# Side-chain edits in a minibinder against choline binding protein J

The target is choline binding protein J from Streptococcus, possibly a single domain of it.

Target sequence: MQTGWKQIGNKWYYLRSSGAMATGWYQEGTTWYYLDQPNGDMKTGWQYLGNKWYYLRSSGAMVTGWYQDGLTWYYLNAGNGDMKTGWFQVNGKWYYAYSSGALAVNTTVDGYYVNYNGEWVR

Starting minibinder sequence: SLRERRRRLEAVIRGMQRANARLRREEKRLASMLSRSDLSDSESLRLRRELKAVDAKLAEADQNLQAMRSHLSDGDYSDAIIRMFESRLRAIMQ

Computed backbone of the complex, before any changes:
């Protein structure tokens, strides 16, 4: 009986000790993964789940905190990993993310200037 | 010396950006290797462990890059702060 992570073709699956295939959100240690419902294949990249966006790295690991994609920054909620949009705080500093999740930098949003790091400057 | 500390922090930022770029290439290489259909179970698991380690380092690099850029724009780069980021860069490069 196979248990644990298994690669079949191009796709990864997680088999519980019972032999049952895991589906949905799965936590291993401190890391979250999303296994497709109902097919069980591990998802990677941007995923729209429960009306929220998440980013899963190539290993399947869910990102929390800052994430850089090329020249664009995103912030994934430190707790649940859902992508932030609108005004939000990190470590006492205010930032703005467009509806796409892209961080606003070196621009004015709602009359508030955000610098090249996206930080609101009073 | 404020000019020297600024130059030091900028150098750490560039080093972290280079490490990040190397790690992104490694992530793509490992992902490509894992997409091959002729891997043994043991090789697949080994490559997956390597990919997980790379992804963890990428996550750490992203947090440190944002933190360093914030310190730079705030003008808040004491010797202690710079040494902390230098240490983090060395850990990521290992």
């Amino acid at each position: 009986m196979q248990t644990g992570w298994k690669q079949i073709g191009n796709k990864w699956y997680y088999l519980r000790s019972s032999g049952a295939m895991a589906t949905g959100w799965y936590q291993e240690g401190t890391t979250w993964y999303y296994l497709d419902q109902p097919n069980g294949d591990m998802k990677t990249g941007w995923q729209y789940l429960g009306n929220k966006w998440y980013y899963l790295r190539s290993s399947g690991a869910m990102v929390t905190g800052w994430y850089q994609d090329g020249l664009t920054w995103y912030y994934l909620n430190a707790g649940n990993g859902d992508m932030k949009t609108g005004w939000f705080q990190v470590n006492g500093k205010w930032y703005y993310a467009y509806s796409s999740g892209a961080l606003a930098v070196n621009t004015t949003v709602d009359g508030y200037y955000v610098n090249y790091n996206g930080e609101w400057v009073r | 010396s404020l000019r020297e500390r600024r130059r030091r922090l900028e150098a750490v930022i560039r080093g972290m950006q280079r490490a990040n770029a190397r790690l992104r290439r490694e992530e793509k290489r490992l992902a490509s290797m894992l997409s091959r259909s002729d891997l043994s179970d043991s090789e697949s698991l080994r490559l997956r462990r390597e990919l997980k380690a790379v992804d963890a380092k990428l996550a750490e690099a992203d947090q440190n890059l944002q933190a360093m850029r914030s310190h730079l724009s705030d003008g808040d780069y004491s010797d202690a702060i710079i040494r902390m980021f230098e240490s983090r860069l060395r850990a990521i490069m290992q």

All structures and binding changes described here are computational predictions rather than measurements.

## 1. D41Q, L58D and Q63M

The mutant bearing D41Q, L58D and Q63M is predicted to underperform the parent, meaning the best design so far, here the starting one. All three sit on binder helix 2. Position 41 trades a salt bridge with target K6 for a hydrogen bond to the target Q7 backbone, and M63 gives up glutamine's hydrogen bond and packing with target W66. D58 gains a salt bridge with target R57, but binder R24 now lies near that same positive charge. The losses seem to outweigh the gain, and the parent stays.

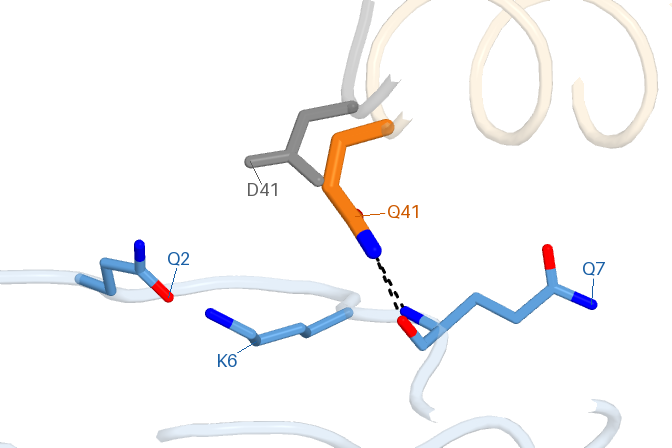
D41Q near target Q2, K6 and Q7, with the old side chain in gray, the new one in orange and target residues in blue. These views use one predicted model apiece and draw its polar contacts as dashes; the text follows the consensus of the predictions, so the two can differ.

## 2. L34F

For the L34F mutant, predicted affinity stays about level with the parent. This helix 1 position keeps its backbone hydrogen bond to target Q7, and the ring adds packing against target Q7 and W12. Binder D55 stops packing against target S59, which may offset the gain. Leucine is retained.

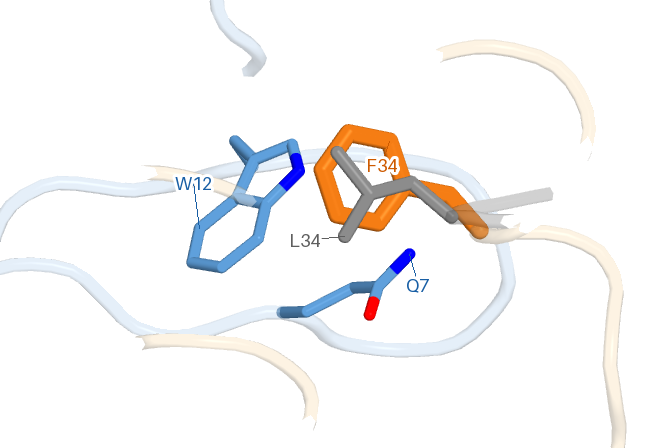
L34F beside target Q7 and W12.

## 3. E27D, L51Q and K52Y

Together, E27D, L51Q and K52Y give a far worse predicted binder, and are dropped. No reliable complex emerges, so only the old contacts offer clues. Binder E27, on helix 1, hydrogen-bonds to target S58. On helix 2, L51 rests against the target's S58–S59 loop and K52 pairs with target E28. Shortening the acid, making the leucine polar and removing the positive charge could each weaken this patch.

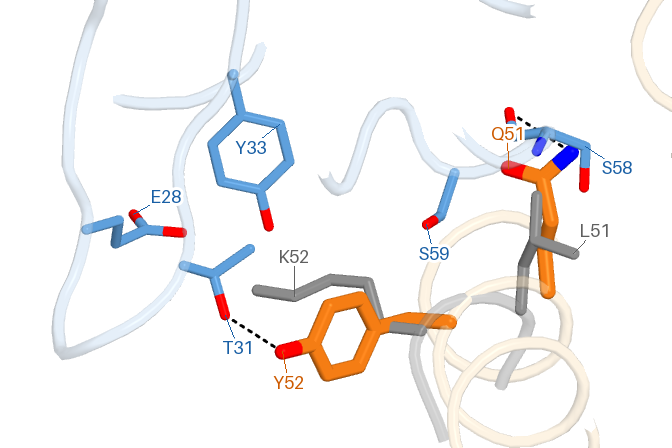
K52Y and L51Q with target E28, T31, Y33, S58 and S59.

## 4. E27L, L45N and R48A

According to the model, E27L, L45N and R48A likely diminish binding greatly. Again the binder's placement is uncertain. In the parent, which stays, helix 2 lays L45 against target W12 and R48 against target W5 and W12, while R48 also hydrogen-bonds to the target S59 backbone. Asparagine and alanine probably cover these tryptophans poorly, and leucine cannot supply E27's side-chain hydrogen bonds to target S58.

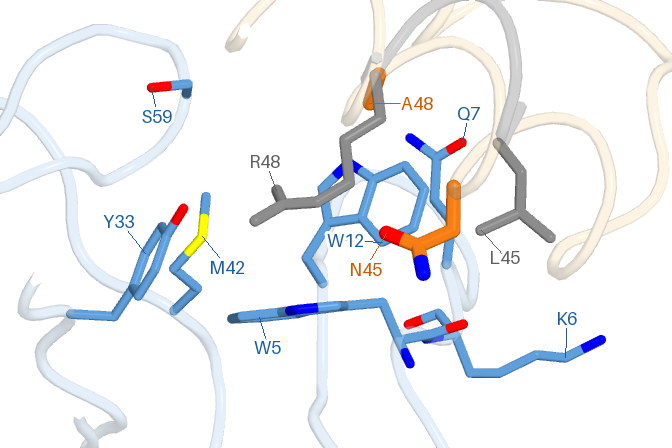
R48A and L45N, with the mutant overlaid on the parent's pose, near target W5, K6, Q7, W12, Y33, M42 and S59.

## 5. L34K, L51D and Q63Y

The binder bearing L34K, L51D and Q63Y falls far short of the parent in predicted binding and is discarded. K34 adds a hydrogen bond to the target S58 backbone, and D51 hydrogen-bonds to target S58 and S59 while still lying against them. However, Y63 loses the hold on target W66, and binder D55 no longer packs against target S59. Placing a charge where leucine meets the loop may cost more in lost hydration than the new bonds repay.

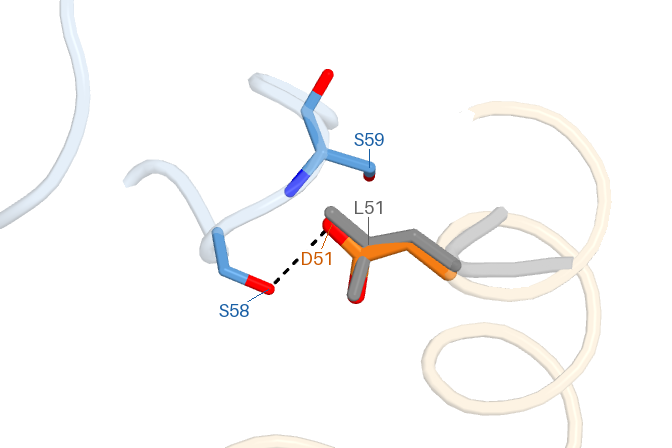
L51D against target S58 and S59.

## 6. A59Y

With A59Y, computed affinity is essentially unchanged, and the edit is not kept. Alanine on helix 2 only grazes target R57, and the much larger tyrosine merely brushes target R57 and T64. Binder L58 gains packing against target R57 as D55 loses it against target S59. The extra bulk apparently finds little to grip.

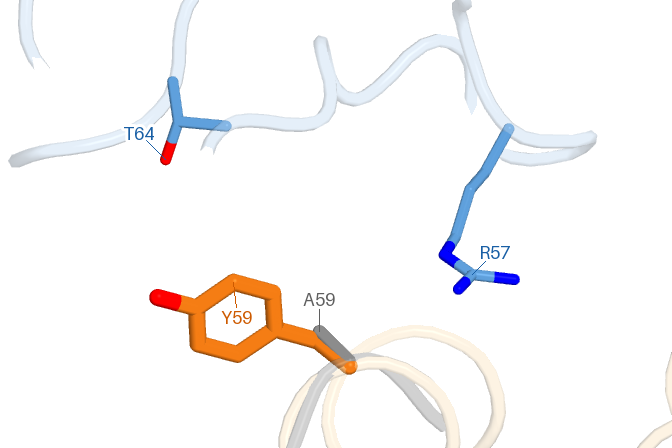
A59Y near target R57 and T64.

## 7. A59S

A59S yields a better predicted binder and becomes the parent. The added hydroxyl turns a glancing contact with target R57 into a hydrogen bond. Binder K52 also gains packing against target S59, and binder Q63 against target G65. A small, neutral polar group plausibly satisfies the arginine while letting helix 2 settle close to the target.

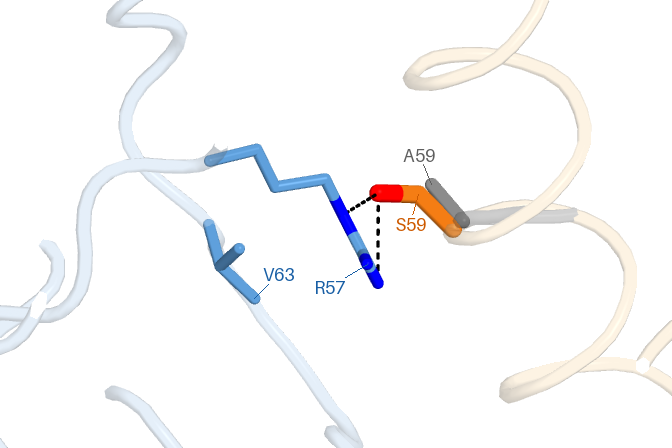
A59S with target R57 and V63.

## 8. S59D

The model suggests that S59D weakens binding, so serine stays. Aspartate packs against target R57 and forms a salt bridge with it, while binder Q63 loses its packing against target G65. Although the charges match, binder D55 and D62 already flank this arginine, and another acid between them may bring repulsion and a dehydration cost.

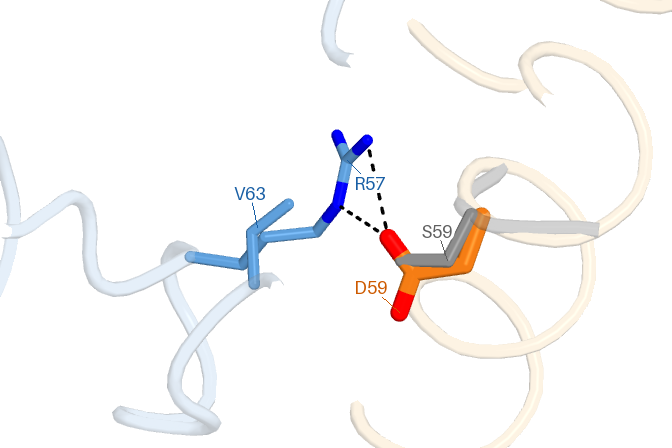
S59D with target R57 and V63.

## 9. L39Y

The L39Y mutant is predicted to perform like the parent and is set aside. Leucine, in a binder loop, only skims target Q7, and tyrosine makes no lasting contact, consistent with a peripheral position. A new hydrogen bond from binder K52 to target Y33 brings no evident benefit.

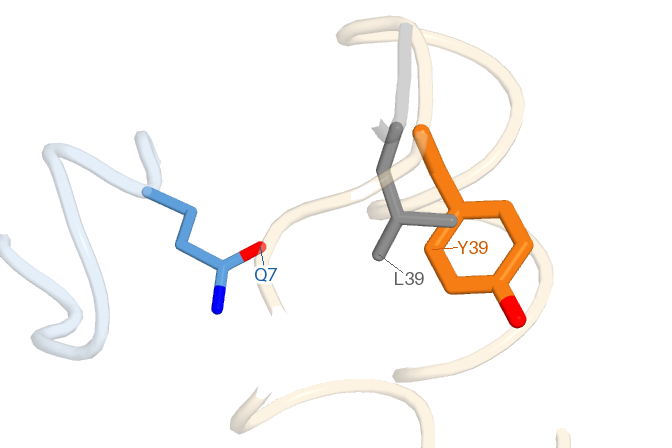
L39Y near target Q7.

## 10. L58N

For L58N, modelled affinity holds steady, and the parent is unchanged. Leucine and asparagine alike sit at the fringe of target R57, which probably explains why the polarity of this helix 2 position matters little.

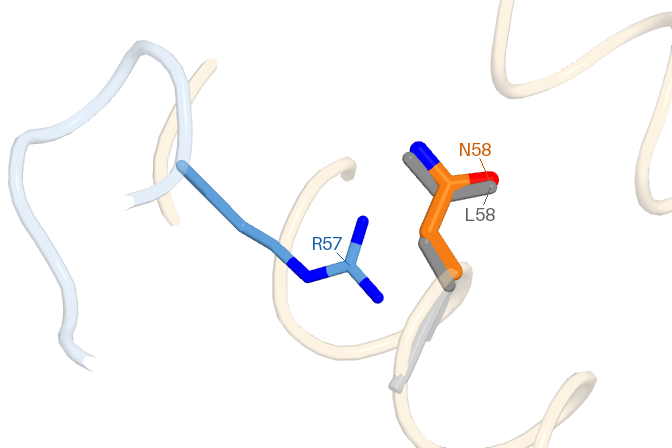
L58N near target R57.

## 11. E10Q, A31S and Q66V

E10Q, A31S and Q66V together make a better predicted binder, and all are carried forward. On helix 1, position 10 remains out of steady contact and position 31 still only grazes target S58. On helix 2, valine packs against target W66 and W73, as glutamine does in the parent, and binder E27 loses its hydrogen bond to the target S58 backbone. A compact nonpolar group may suit those rings, but the contacts do not explain the gain, and no single edit can be credited.

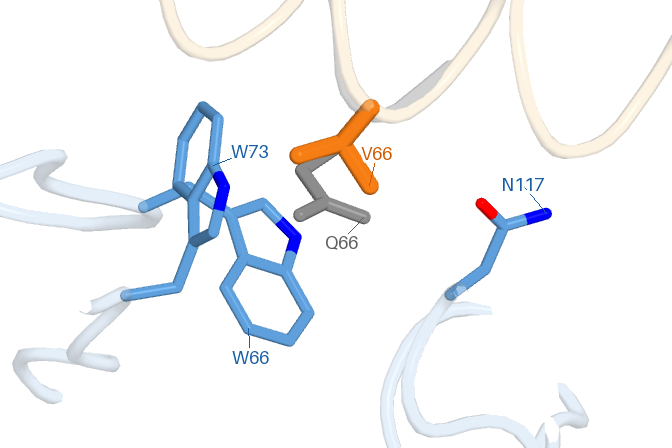
Q66V with target W66, W73 and N117.

## 12. N20R

In the model, N20R likely has little effect on binding and is not adopted. The longer side chain reaches from helix 1 to pack against target Q68, which asparagine only brushes. This added contact seems too slight to matter.

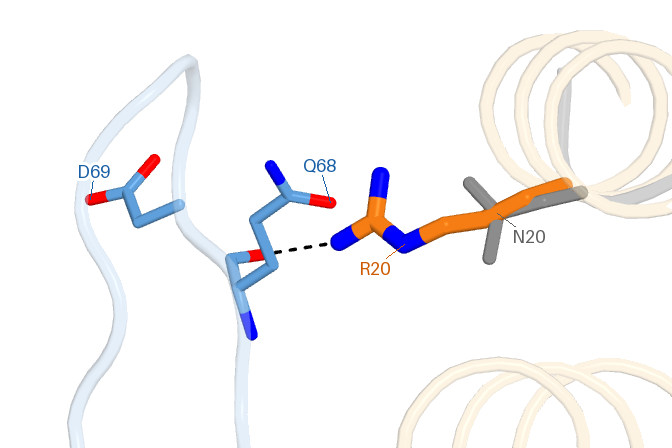
N20R near target Q68 and D69.

## 13. M68A

The binder bearing M68A is expected to match the parent, which stays. Neither side chain at this helix 2 position steadily contacts the target. Elsewhere, binder E27 regains its hydrogen bond to the target S58 backbone, and binder D55 and L65 pack against target S59 and W73, respectively. Such small shifts evidently need not change the outcome.

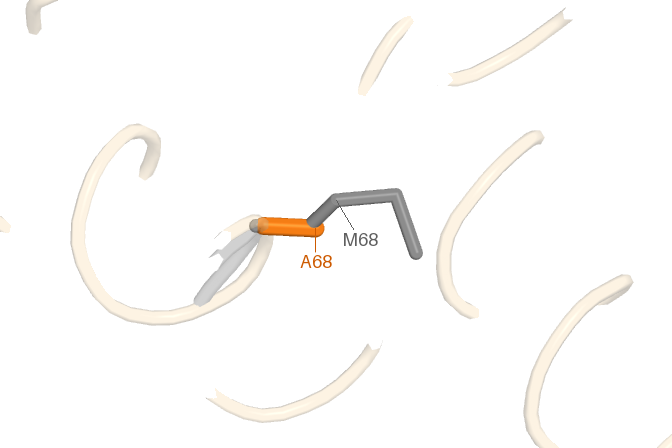
M68A, with no target residue close enough to be drawn.

## 14. S59D, V66H and E86R

For the mutant combining S59D, V66H and E86R, predicted affinity falls, and the edits are dropped. Histidine keeps the packing against target W66 and W73, extends it to target Y95 and N117, and hydrogen-bonds to the latter. R86, on helix 3, makes no steady contact. D59 again pairs with target R57, while binder K52 loses its packing against target S59. Since S59D is unfavorable alone in an earlier parent, it may be responsible, leaving histidine's own effect unknown.

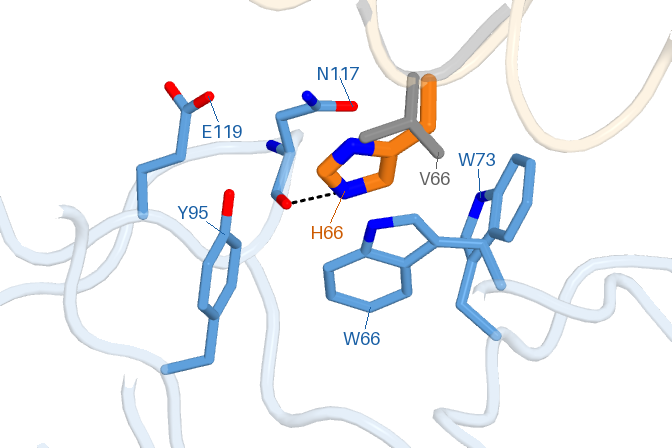
V66H with target W66, W73, Y95, N117 and E119.

## 15. E27V, S35V and S59H

E27V, S35V and S59H produce a worse predicted binder and are not kept. V35, on helix 1, gains packing against target N10. But V27 loses glutamate's hydrogen bond and packing with target S58, and H59 only skims target R57 and T64, forfeiting serine's hydrogen bond. The lost polar contacts with this target loop probably outweigh the new packing.

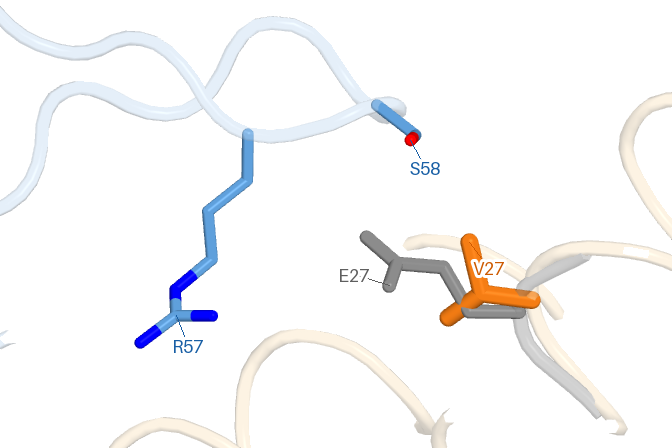
E27V near target R57 and S58.

## 16. S44Y, D55E and V66L

By the model's account, S44Y, D55E and V66L sharply diminish binding, so the parent stands. E55 preserves aspartate's hydrogen bonds to target S58 and S59, and L66 still packs against target W66 and W73. Y44, on helix 2, lies against target W5 and W12 but loses serine's hold on target Q7. Binder L34 also lets go of target Q7, and L45 of target W12, while R48 gains bonds to target E28 and Y33. All three replacements are larger, and they may shift the helices out of a close fit.

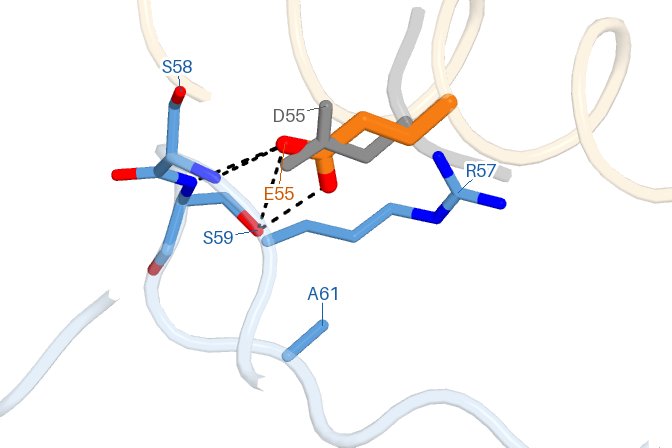
D55E with target R57, S58, S59 and A61.

## 17. R48M, L58M and R69I

The mutant bearing R48M, L58M and R69I is predicted to underperform the parent and is discarded. M48 packs against target W12 and S59, but lacks arginine's contact with target W5 and its hydrogen bond to the target S59 backbone. I69, on helix 2, still touches target N117, though its backbone hydrogen bond is gone, and M58 remains marginal. Nonpolar packing alone seems a poor substitute for what the arginines provide.

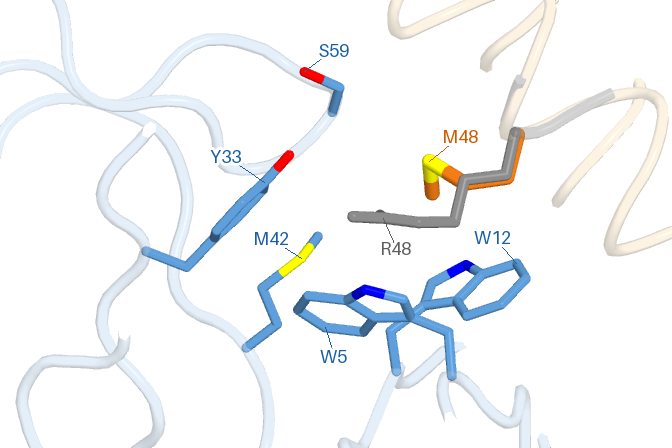
R48M with target W5, W12, Y33, M42 and S59.

## 18. S35R

For S35R, predicted affinity stays about level, and serine is retained. Both side chains only graze target N10, so the added length and charge apparently find no partner.

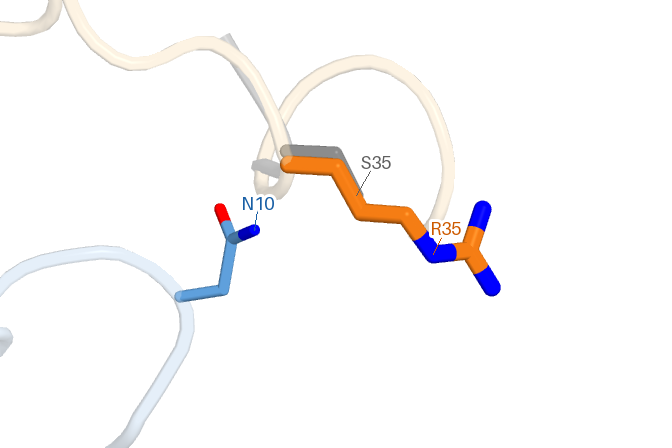
S35R near target N10.

## The resulting design and what the predictions favor

The best design is mutant 11, carrying E10Q, A31S, A59S and Q66V. Its interface is confidently modelled, and it is predicted to bind far better than the start.

Final sequence: SLRERRRRLQAVIRGMQRANARLRREEKRLSSMLSRSDLSDSESLRLRRELKAVDAKLSEADQNLVAMRSHLSDGDYSDAIIRMFESRLRAIMQ

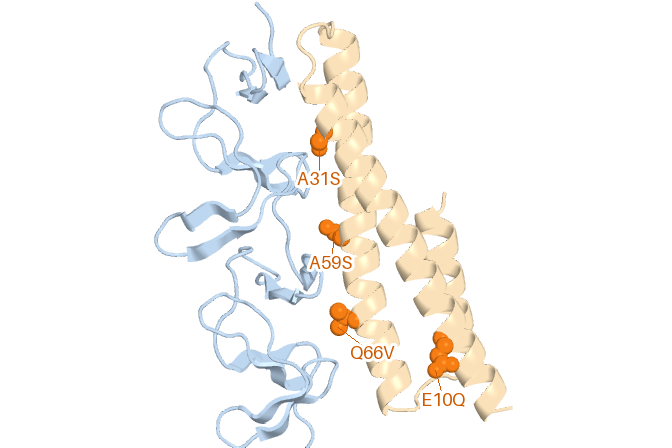
The final complex, with the target in pale blue, the binder in pale orange and side chains that differ from the start as orange spheres.

The predictions favor a close-fitting helix 2 that covers the target's tryptophans and hydrogen-bonds to its R57–S59 loop. Binder L45 and R48 cover target W5 and W12, with arginine supplying both length and a hydrogen bond, and a small polar S44 reaches target Q7. Binder V66 offers a compact nonpolar contact to target W66 and W73, beside Q63, which bonds to the target W66 backbone. Along the loop, the favored set is an acid at binder 27, leucine at 51, aspartates at 55 and 62, and a small neutral hydroxyl at 59. Binder D41, K52 and D74 complement the charges of target K6, E28 and K93, while R69 holds target N117.

Only the serine's benefit is isolated by a single edit, so the other preferences are less certain. The predictions discourage another acid beside target R57, stripping cover from the tryptophans, replacing hydrogen-bonding residues with nonpolar ones, and enlarging several interface side chains at once. Single edits at binder positions 20, 34, 35, 39, 58 and 68 make little predicted difference, and added contacts alone are no guarantee of better predicted binding.